The target is a BlaI/MecI/CopY family transcriptional regulator from Eubacteriales.

Target sequence: MVKLFESEIKIMEVLWEKGNLKATDIVREMVKRTNWNKNTTYTVIKKCISKGAIRRDEPGFVCVPLVKKAEIQEYETNELIGRMFGGSISNFISSFFVHSHLSDKEIEEIEAMIKQHKSEETK

Starting binder sequence: SRSERIRELEEQESELELVERIVARFLAAARRAGNEEEARERREELVIVRALLRIARRRLRRARQ

Every structure and binding outcome here is a computational prediction, not a measurement.

## Variant 1

The changes are p.Gln12Tyr/p.Ala51Leu/p.Arg54Asn. In the starting binder, the first baseline, Gln12 on helix 1 touches target Phe96. On helix 2, Ala51 sits against target Ile110 and Met113, and Arg54 against Met113.

With these changes, predicted binding weakens sharply, and they are dropped. No reliable pose emerges. Leucine may be too bulky for the alanine's space, but its effect is not isolated.

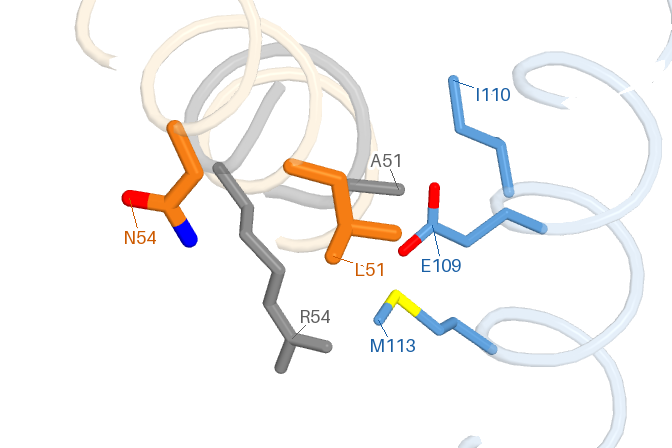
Binder p.Ala51Leu/p.Arg54Asn, with old side chains gray and new ones orange, beside target Glu109, Ile110 and Met113 in blue. Throughout, dashed lines are the polar contacts of just the one model drawn; the text counts only contacts that most of the models share.

## Variant 2

In p.Phe26Arg/p.Arg58Met, the binder gives up a ring resting on target Ile89 and a salt bridge to target Glu109.

Benchmarked against the baseline, the variant ranks about equally for predicted binding and is not kept. Arg26 still touches Ile89 and hydrogen-bonds to target Asn78 and the Gly87 backbone, while Met58 only grazes Glu109. The new bonds may offset the lost bridge.

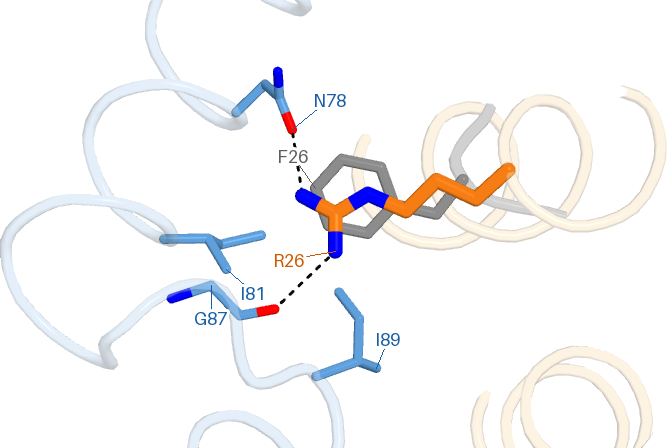
Binder p.Phe26Arg with target Asn78, Ile81, Gly87 and Ile89.

## Variant 3

Next comes p.Phe26Arg/p.Arg59Tyr. Binder Phe26 contacts target Ile89, while Arg59 hydrogen-bonds to the target's loop backbone at Ser100 and His101 and pairs with Glu106.

Built from the baseline, this is predicted to be the weaker binder and is set aside. Its placement is uncertain. Since Arg26 is tolerated in variant 2, suspicion falls on Tyr59, which lacks arginine's charge and multiple hydrogen-bond donors.

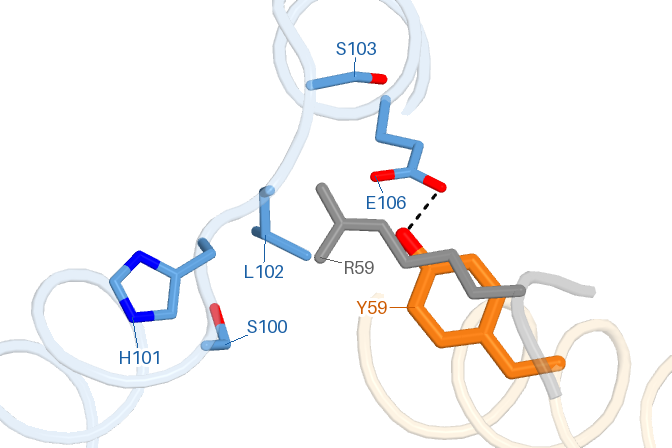
Binder p.Arg59Tyr with target Ser100, His101 and Glu106.

## Variant 4

This variant carries p.Glu15Asn/p.Arg42Ser/p.Arg59Pro. Binder Glu15 brushes target Phe92 and Phe96, Arg42 brushes Ile89, and Arg59 holds the target loop and Glu106.

As a result of the changes, much predicted affinity is lost, and the baseline stands. The complex has no dependable geometry. Proline cannot reproduce arginine's polar bonds and may also distort helix 2.

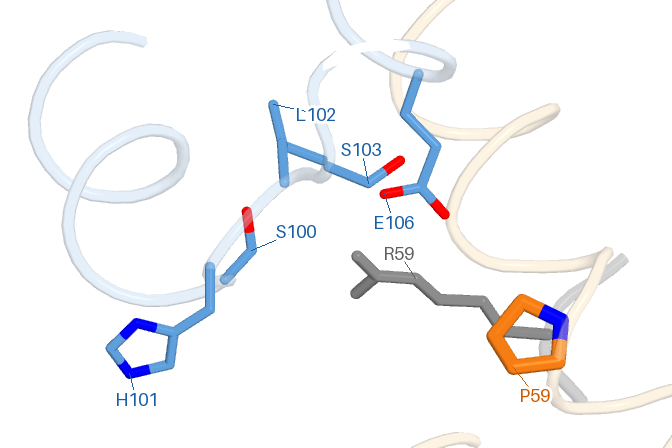
Binder p.Arg59Pro, laid onto the baseline pose, near target Ser100, His101 and Glu106.

## Variant 5

The set p.Leu16Phe/p.Arg42Leu/p.Arg59Asp alters binder Leu16, which lies on target Phe96, along with Arg42 near target Ile89 and the loop-binding Arg59.

Affinity is estimated to be far lower than that of the baseline, which is retained. New contacts cannot be assigned with confidence. Aspartate would put a negative charge near target Glu106, plausibly turning attraction into repulsion.

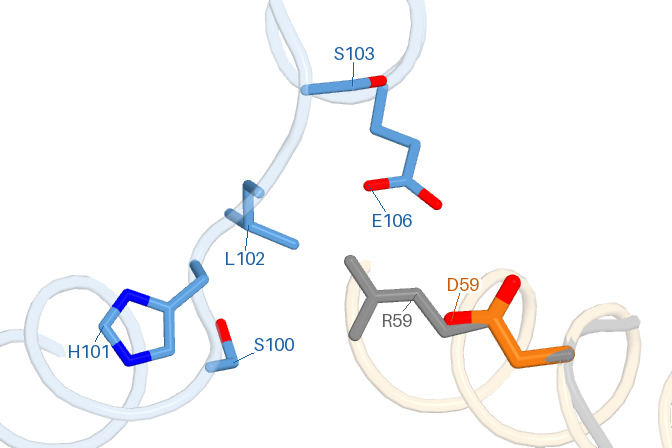
Binder p.Arg59Asp, laid onto the baseline pose, near target Ser100, His101 and Glu106.

## Variant 6

Two binder arginines change in p.Arg54Gln/p.Arg59Tyr. The first leans on target Met113, and the second engages target Ser100, His101 and Glu106.

Introducing the pair is expected to lower binding, so it is discarded. No convincing pose appears. Both Tyr59 variants fall behind with different companions, which strengthens the inference that Arg59 matters.

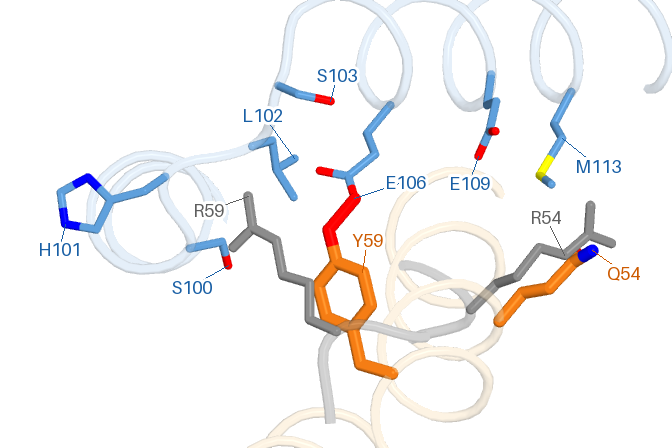
Binder p.Arg54Gln/p.Arg59Tyr with target Ser100, His101, Glu106 and Met113.

## Variant 7

The pair p.Glu15Ile/p.Leu16Trp faces the target's aromatic patch, where binder Glu15 skims Phe92 and Phe96 and binder Leu16 rests on Phe96.

With these changes, modelled binding holds about steady, and the baseline stays. Ile15 meets target Phe96 and Trp16 covers Ile93 and Phe96, but binder Gln12 loses that ring. The patch seems to accept larger hydrophobic groups without net benefit.

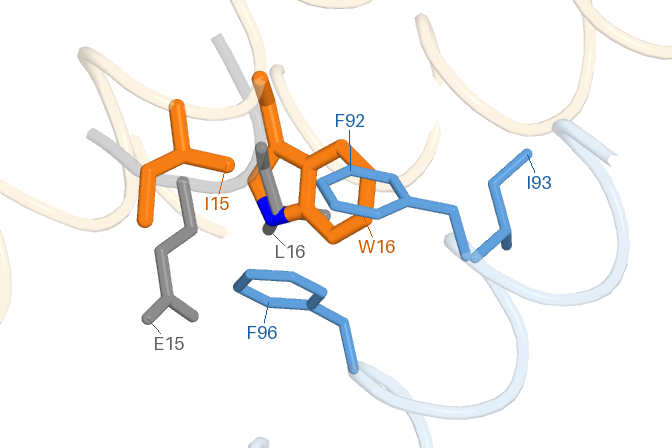
Binder p.Glu15Ile/p.Leu16Trp with target Phe92, Ile93 and Phe96.

## Variant 8

Here the changes are p.Arg40Asn/p.Arg42Trp/p.Arg43Tyr. Binder Arg40 has no stable partner, Arg42 scarcely reaches target Ile89, and Arg43 forms a salt bridge with target Glu121.

Against the baseline, the variant ranks lower for predicted binding and is dropped. Its pose is unresolved. Losing three positive charges or adding two bulky rings could be responsible.

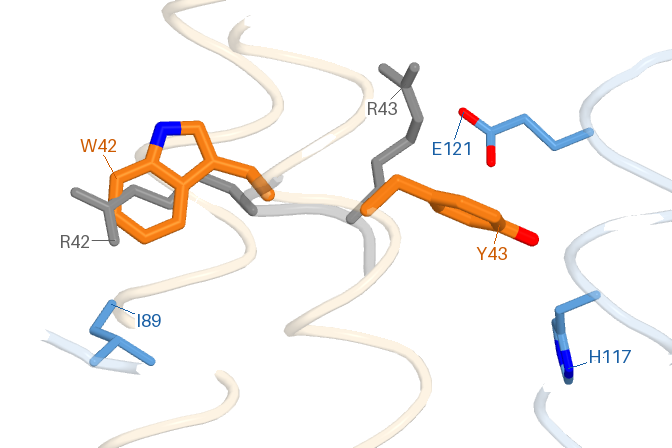
Binder p.Arg42Trp/p.Arg43Tyr with target Ile89, His117 and Glu121.

## Variant 9

Before p.Arg21Met/p.Ile22Leu/p.Arg58Lys, binder Arg21 makes no lasting contact, Ile22 grazes target Ile89, and Arg58 pairs with target Glu109.

The resulting binder is predicted to be neither clearly stronger nor weaker, and is not adopted. Met21 remains unengaged, Leu22 settles on target Thr77 and Ile81, and Lys58 preserves the salt bridge. Binder Leu52 loses target Leu102, perhaps cancelling any gain.

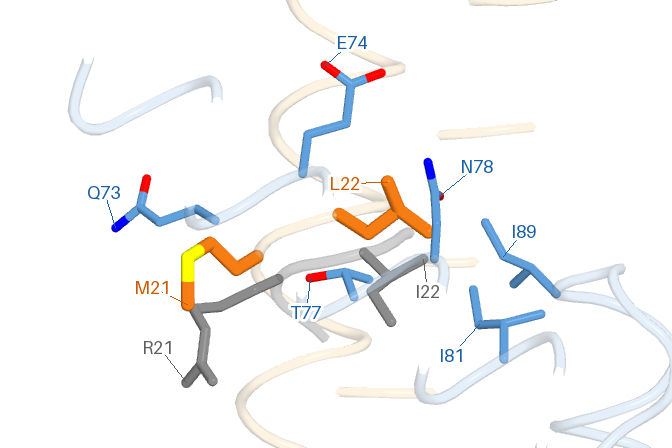
Binder p.Arg21Met/p.Ile22Leu with target Thr77, Ile81 and Ile89.

## Variant 10

The changes p.Leu18Gly/p.Arg43Ala shrink two binder residues. Leu18 has no consistent target contact, and Arg43 pairs with target Glu121.

As a result, a large amount of predicted affinity is gained, and this variant becomes the baseline. Gly18 lightly touches target Gln73, Glu74 and Thr77, while Ala43 brushes His117. Binder Ser14 and Glu17 now hydrogen-bond to target Gln73, and binder Glu15 reaches Leu80. Removing the leucine probably lets helix 1 approach this target helix, though Ala43 may contribute.

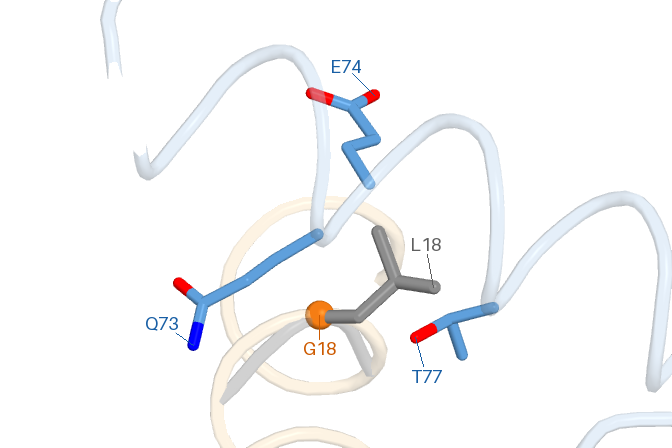
Binder p.Leu18Gly, with the earlier binder laid onto the variant's pose, beside target Gln73, Glu74 and Thr77.

## Variant 11

The next set is p.Val19Ile/p.Arg25Phe/p.Arg54Glu. Binder Val19 sits against target Thr77 and Phe92, Arg25 pairs with Glu74, and Arg54 skims Glu109 and Met113.

Estimated affinity is far below that of the baseline, which stays. No trustworthy pose results. Phe25 cannot form the salt bridge, Glu54 may repel target Glu109, and Ile19 may crowd the helices.

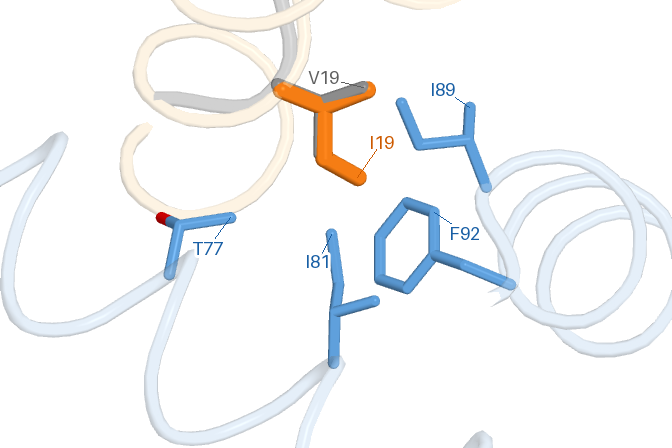
Binder p.Val19Ile, laid onto the baseline pose, with target Thr77, Ile81, Ile89 and Phe92.

## Variant 12

In p.Phe26Tyr/p.Arg40Lys/p.Ile48Val, the outgoing binder residues are Phe26 on target Ile89, Arg40 just reaching Glu121, and Ile48 on Phe97 and Ile114.

Introducing these changes is predicted to leave binding essentially intact, and they are not carried forward. Each replacement keeps those contacts, probably because its chemistry is similar, although binder Glu15 loses target Leu80.

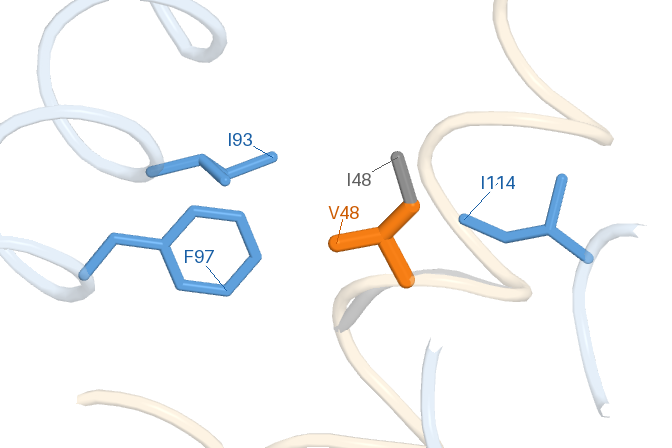
Binder p.Ile48Val with target Ile93, Phe97 and Ile114.

## Variant 13

The pair p.Ala43Arg/p.Glu44Phe replaces binder Ala43, which brushes target His117, and Glu44, which forms a salt bridge with target Lys118.

With both changes, computed binding holds roughly steady, so the baseline remains. Arg43 regains target Glu121, and Phe44 meets target Ile114 as binder Ile48 loses it. Restoring arginine at no evident cost suggests that Gly18 drives the gain in variant 10, though Phe44 clouds the comparison.

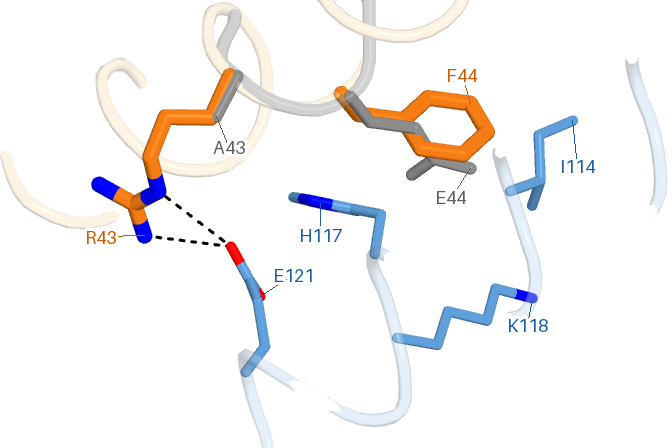
Binder p.Ala43Arg/p.Glu44Phe with target Ile114, His117, Lys118 and Glu121.

## Variant 14

This variant is p.Leu16His/p.Val23Ile/p.Arg58Asn. Binder Leu16 touches target Phe96, Val23 touches Ile89, and Arg58 pairs with Glu109.

Benchmarked against the baseline, it ranks far lower for predicted binding and is discarded. The binder cannot be placed reliably. Polar histidine may suit the aromatic patch less well than leucine or tryptophan, but the other changes could share the blame.

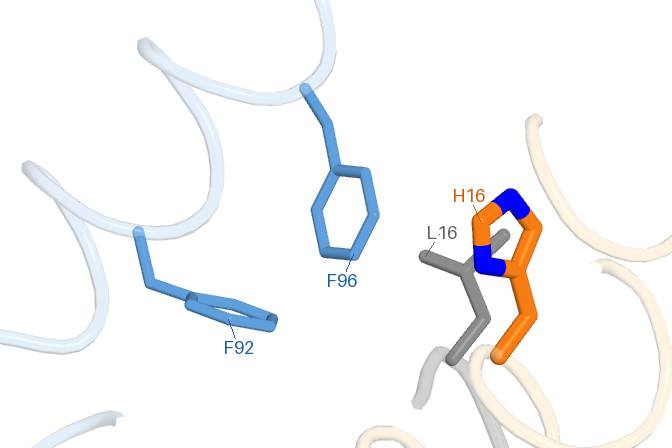
Binder p.Leu16His with target Phe92 and Phe96.

## Variant 15

The changes are p.Arg21Met/p.Phe26Arg/p.Ala56Val. In the baseline, binder Arg21 touches target Ala70 and hydrogen-bonds to Gln73, Phe26 lies on Ile89, and Ala56 has no steady partner.

Built from that baseline, the variant is the stronger predicted binder and replaces it. Met21 stretches along target Ala70, Gln73 and Glu74, Val56 reaches Phe96, and Arg26 only skims Gly87 and Ile89. Binder Val19 and Glu45 also pick up Ile89. Added packing is the likely benefit. Met21 finds no partner in variant 9, so its contacts may depend on the closer approach of helix 1.

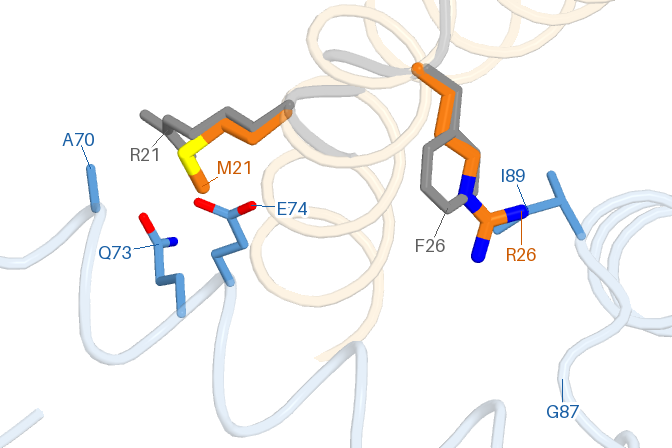
Binder p.Arg21Met/p.Phe26Arg with target Ala70, Gln73, Glu74, Gly87 and Ile89.

## Variant 16

The pair p.Ile55His/p.Arg59His alters binder Ile55, nestled against target Leu102, Glu106 and Ile110, and Arg59, bonded to the target loop and Glu106.

As a result, predicted affinity is lost, and the baseline is unchanged. His55 no longer touches Ile110, and His59 retains only a faint contact with Glu106. Binder Leu52 also loses Leu102, and Arg54 its bridge to target Glu109. Histidine seems too polar to replace isoleucine, and too short and weakly charged to replace arginine.

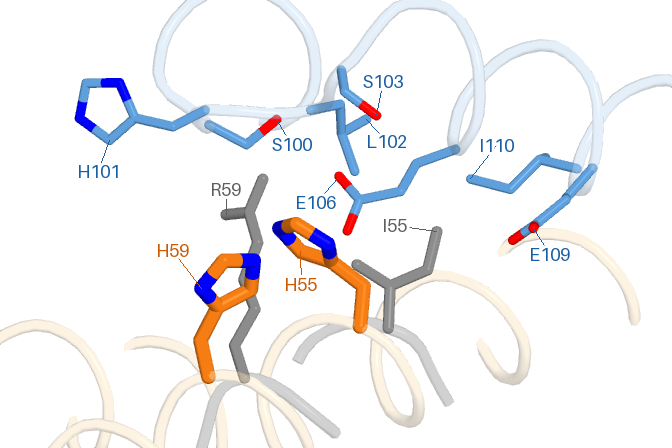
Binder p.Ile55His/p.Arg59His with target Ser100, His101, Leu102, Glu106 and Ile110.

## Variant 17

Next is p.Gly18Leu/p.Val19Tyr/p.Arg26Leu. Binder Gly18 grazes target Gln73, Glu74 and Thr77; Val19 contacts Thr77, Ile89 and Phe92; and Arg26 skims Gly87 and Ile89.

Affinity is estimated to be far lower than the baseline's, and the set is dropped. Leu18 finds no stable contact. Tyr19 loses Thr77 but hydrogen-bonds to target Ser88, and Leu26 moves to target Ile81 and Gly82. The Gln73 hydrogen bonds and Leu80 contact gained in variant 10 vanish, suggesting that bulk at binder positions 18 and 19 displaces helix 1.

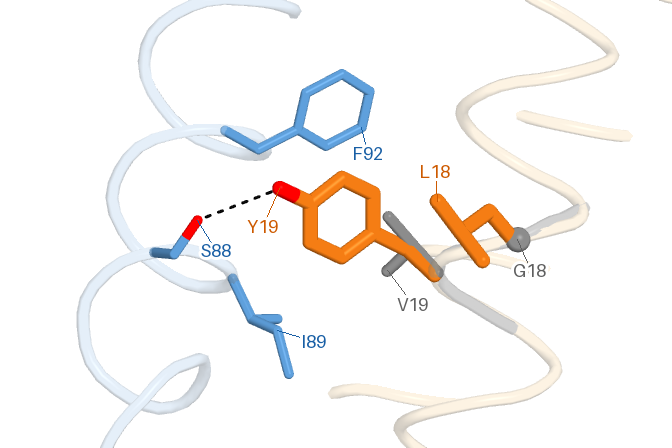
Binder p.Gly18Leu/p.Val19Tyr, with the earlier binder laid onto the variant's pose, beside target Ser88, Ile89 and Phe92.

## Variant 18

Before p.Ser14Glu/p.Glu15Leu/p.Arg54Met, binder Ser14 hydrogen-bonds to target Gln73, Glu15 touches Leu80, and Arg54 pairs with Glu109.

Introducing the set is expected to raise binding, and it becomes the baseline. Glu14 holds Gln73 through a backbone hydrogen bond, Leu15 rests on target Phe92, and Met54 lies against target Met113. Matching nonpolar side chains to nonpolar surfaces plausibly outweighs the lost salt bridge, although no single change can be credited.

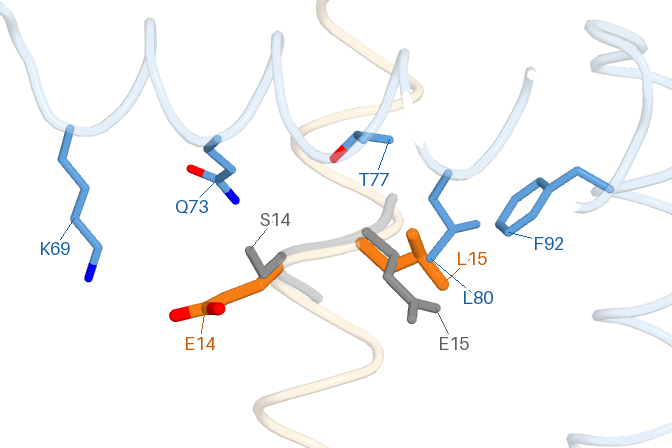
Binder p.Ser14Glu/p.Glu15Leu with target Gln73, Leu80 and Phe92.

## Variant 19

The changes are p.Leu16Val/p.Ile22Met/p.Ile48Met. Binder Leu16 contacts target Phe92 and Phe96; Ile22 contacts Thr77 and Asn78; and Ile48 contacts Ile93, Phe97 and Ile114.

With these changes, predicted binding weakens greatly, and the baseline stands. Val16 loses Phe92, Met48 loses Phe97, and Met22 trades Thr77 for target Ile81 and Ile89. Binder Glu14 also releases Gln73. All three replacements are hydrophobic, so poorer shape matching is the likely cause.

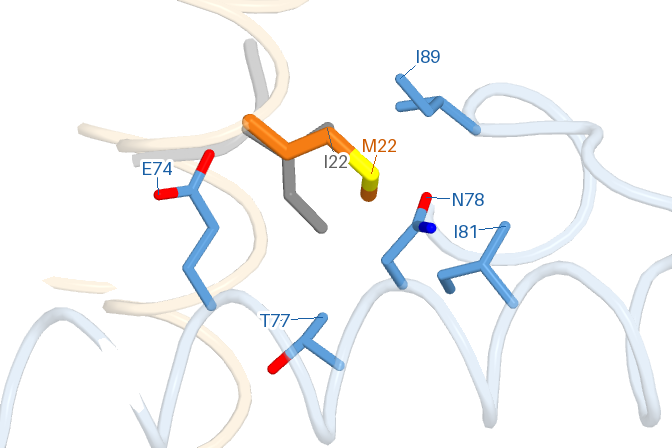
Binder p.Ile22Met with target Thr77, Asn78, Ile81 and Ile89.

## What the predictions favor

The best design is variant 18, which accumulates p.Ser14Glu/p.Glu15Leu/p.Leu18Gly/p.Arg21Met/p.Phe26Arg/p.Arg43Ala/p.Arg54Met/p.Ala56Val. It is predicted to bind far better than the starting binder, with a confidently modelled interface.

Final binder sequence: SRSERIRELEEQEELLEGVEMIVARRLAAARRAGNEEEARERAEELVIVRALLMIVRRRLRRARQ

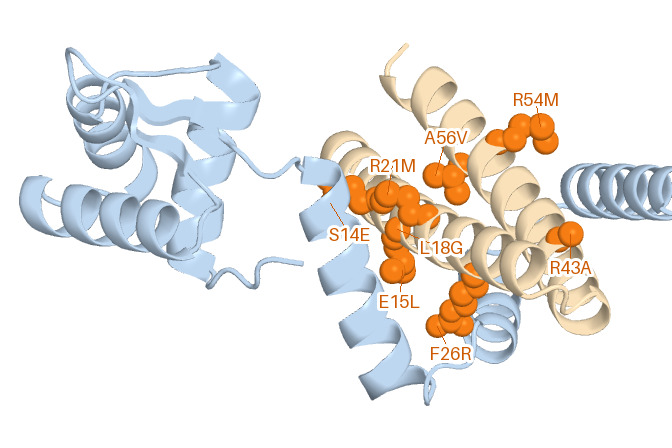
The final complex, with the target pale blue, the binder pale orange and side chains that differ from the start as orange spheres.

The predictions favor a hydrophobic binder face over target Ile89, Phe92, Ile93, Phe96 and Phe97, supplied by Leu15, Leu16, Val19, Val23, Ile48, Val49, Leu52 and Val56. Binder Val47, Ala51, Met54 and Ile55 extend it across target Ile110, Met113 and Ile114. Shape appears to matter: variants carrying Trp16 or Val48 hold steady, while the one with Val16 and Met48 falls far behind.

On helix 1, they favor glycine at position 18, apparently allowing binder residues 14 and 17 to hydrogen-bond to target Gln73, with Met21 and Ile22 lying along the same target helix. At the edges, they favor positive binder residues facing target glutamates: Arg25 at Glu74, arginine or lysine at position 58 near Glu109 (methionine is also tolerated), and especially Arg59 at Glu106 and the neighbouring loop. Every variant lacking Arg59 is predicted to bind less well.

They disfavor bulk at binder positions 18, 19 and possibly 51, histidine on the hydrophobic face, and acidic residues facing target Glu106 or Glu109. Because every variant combines changes, these preferences for individual positions remain inferences.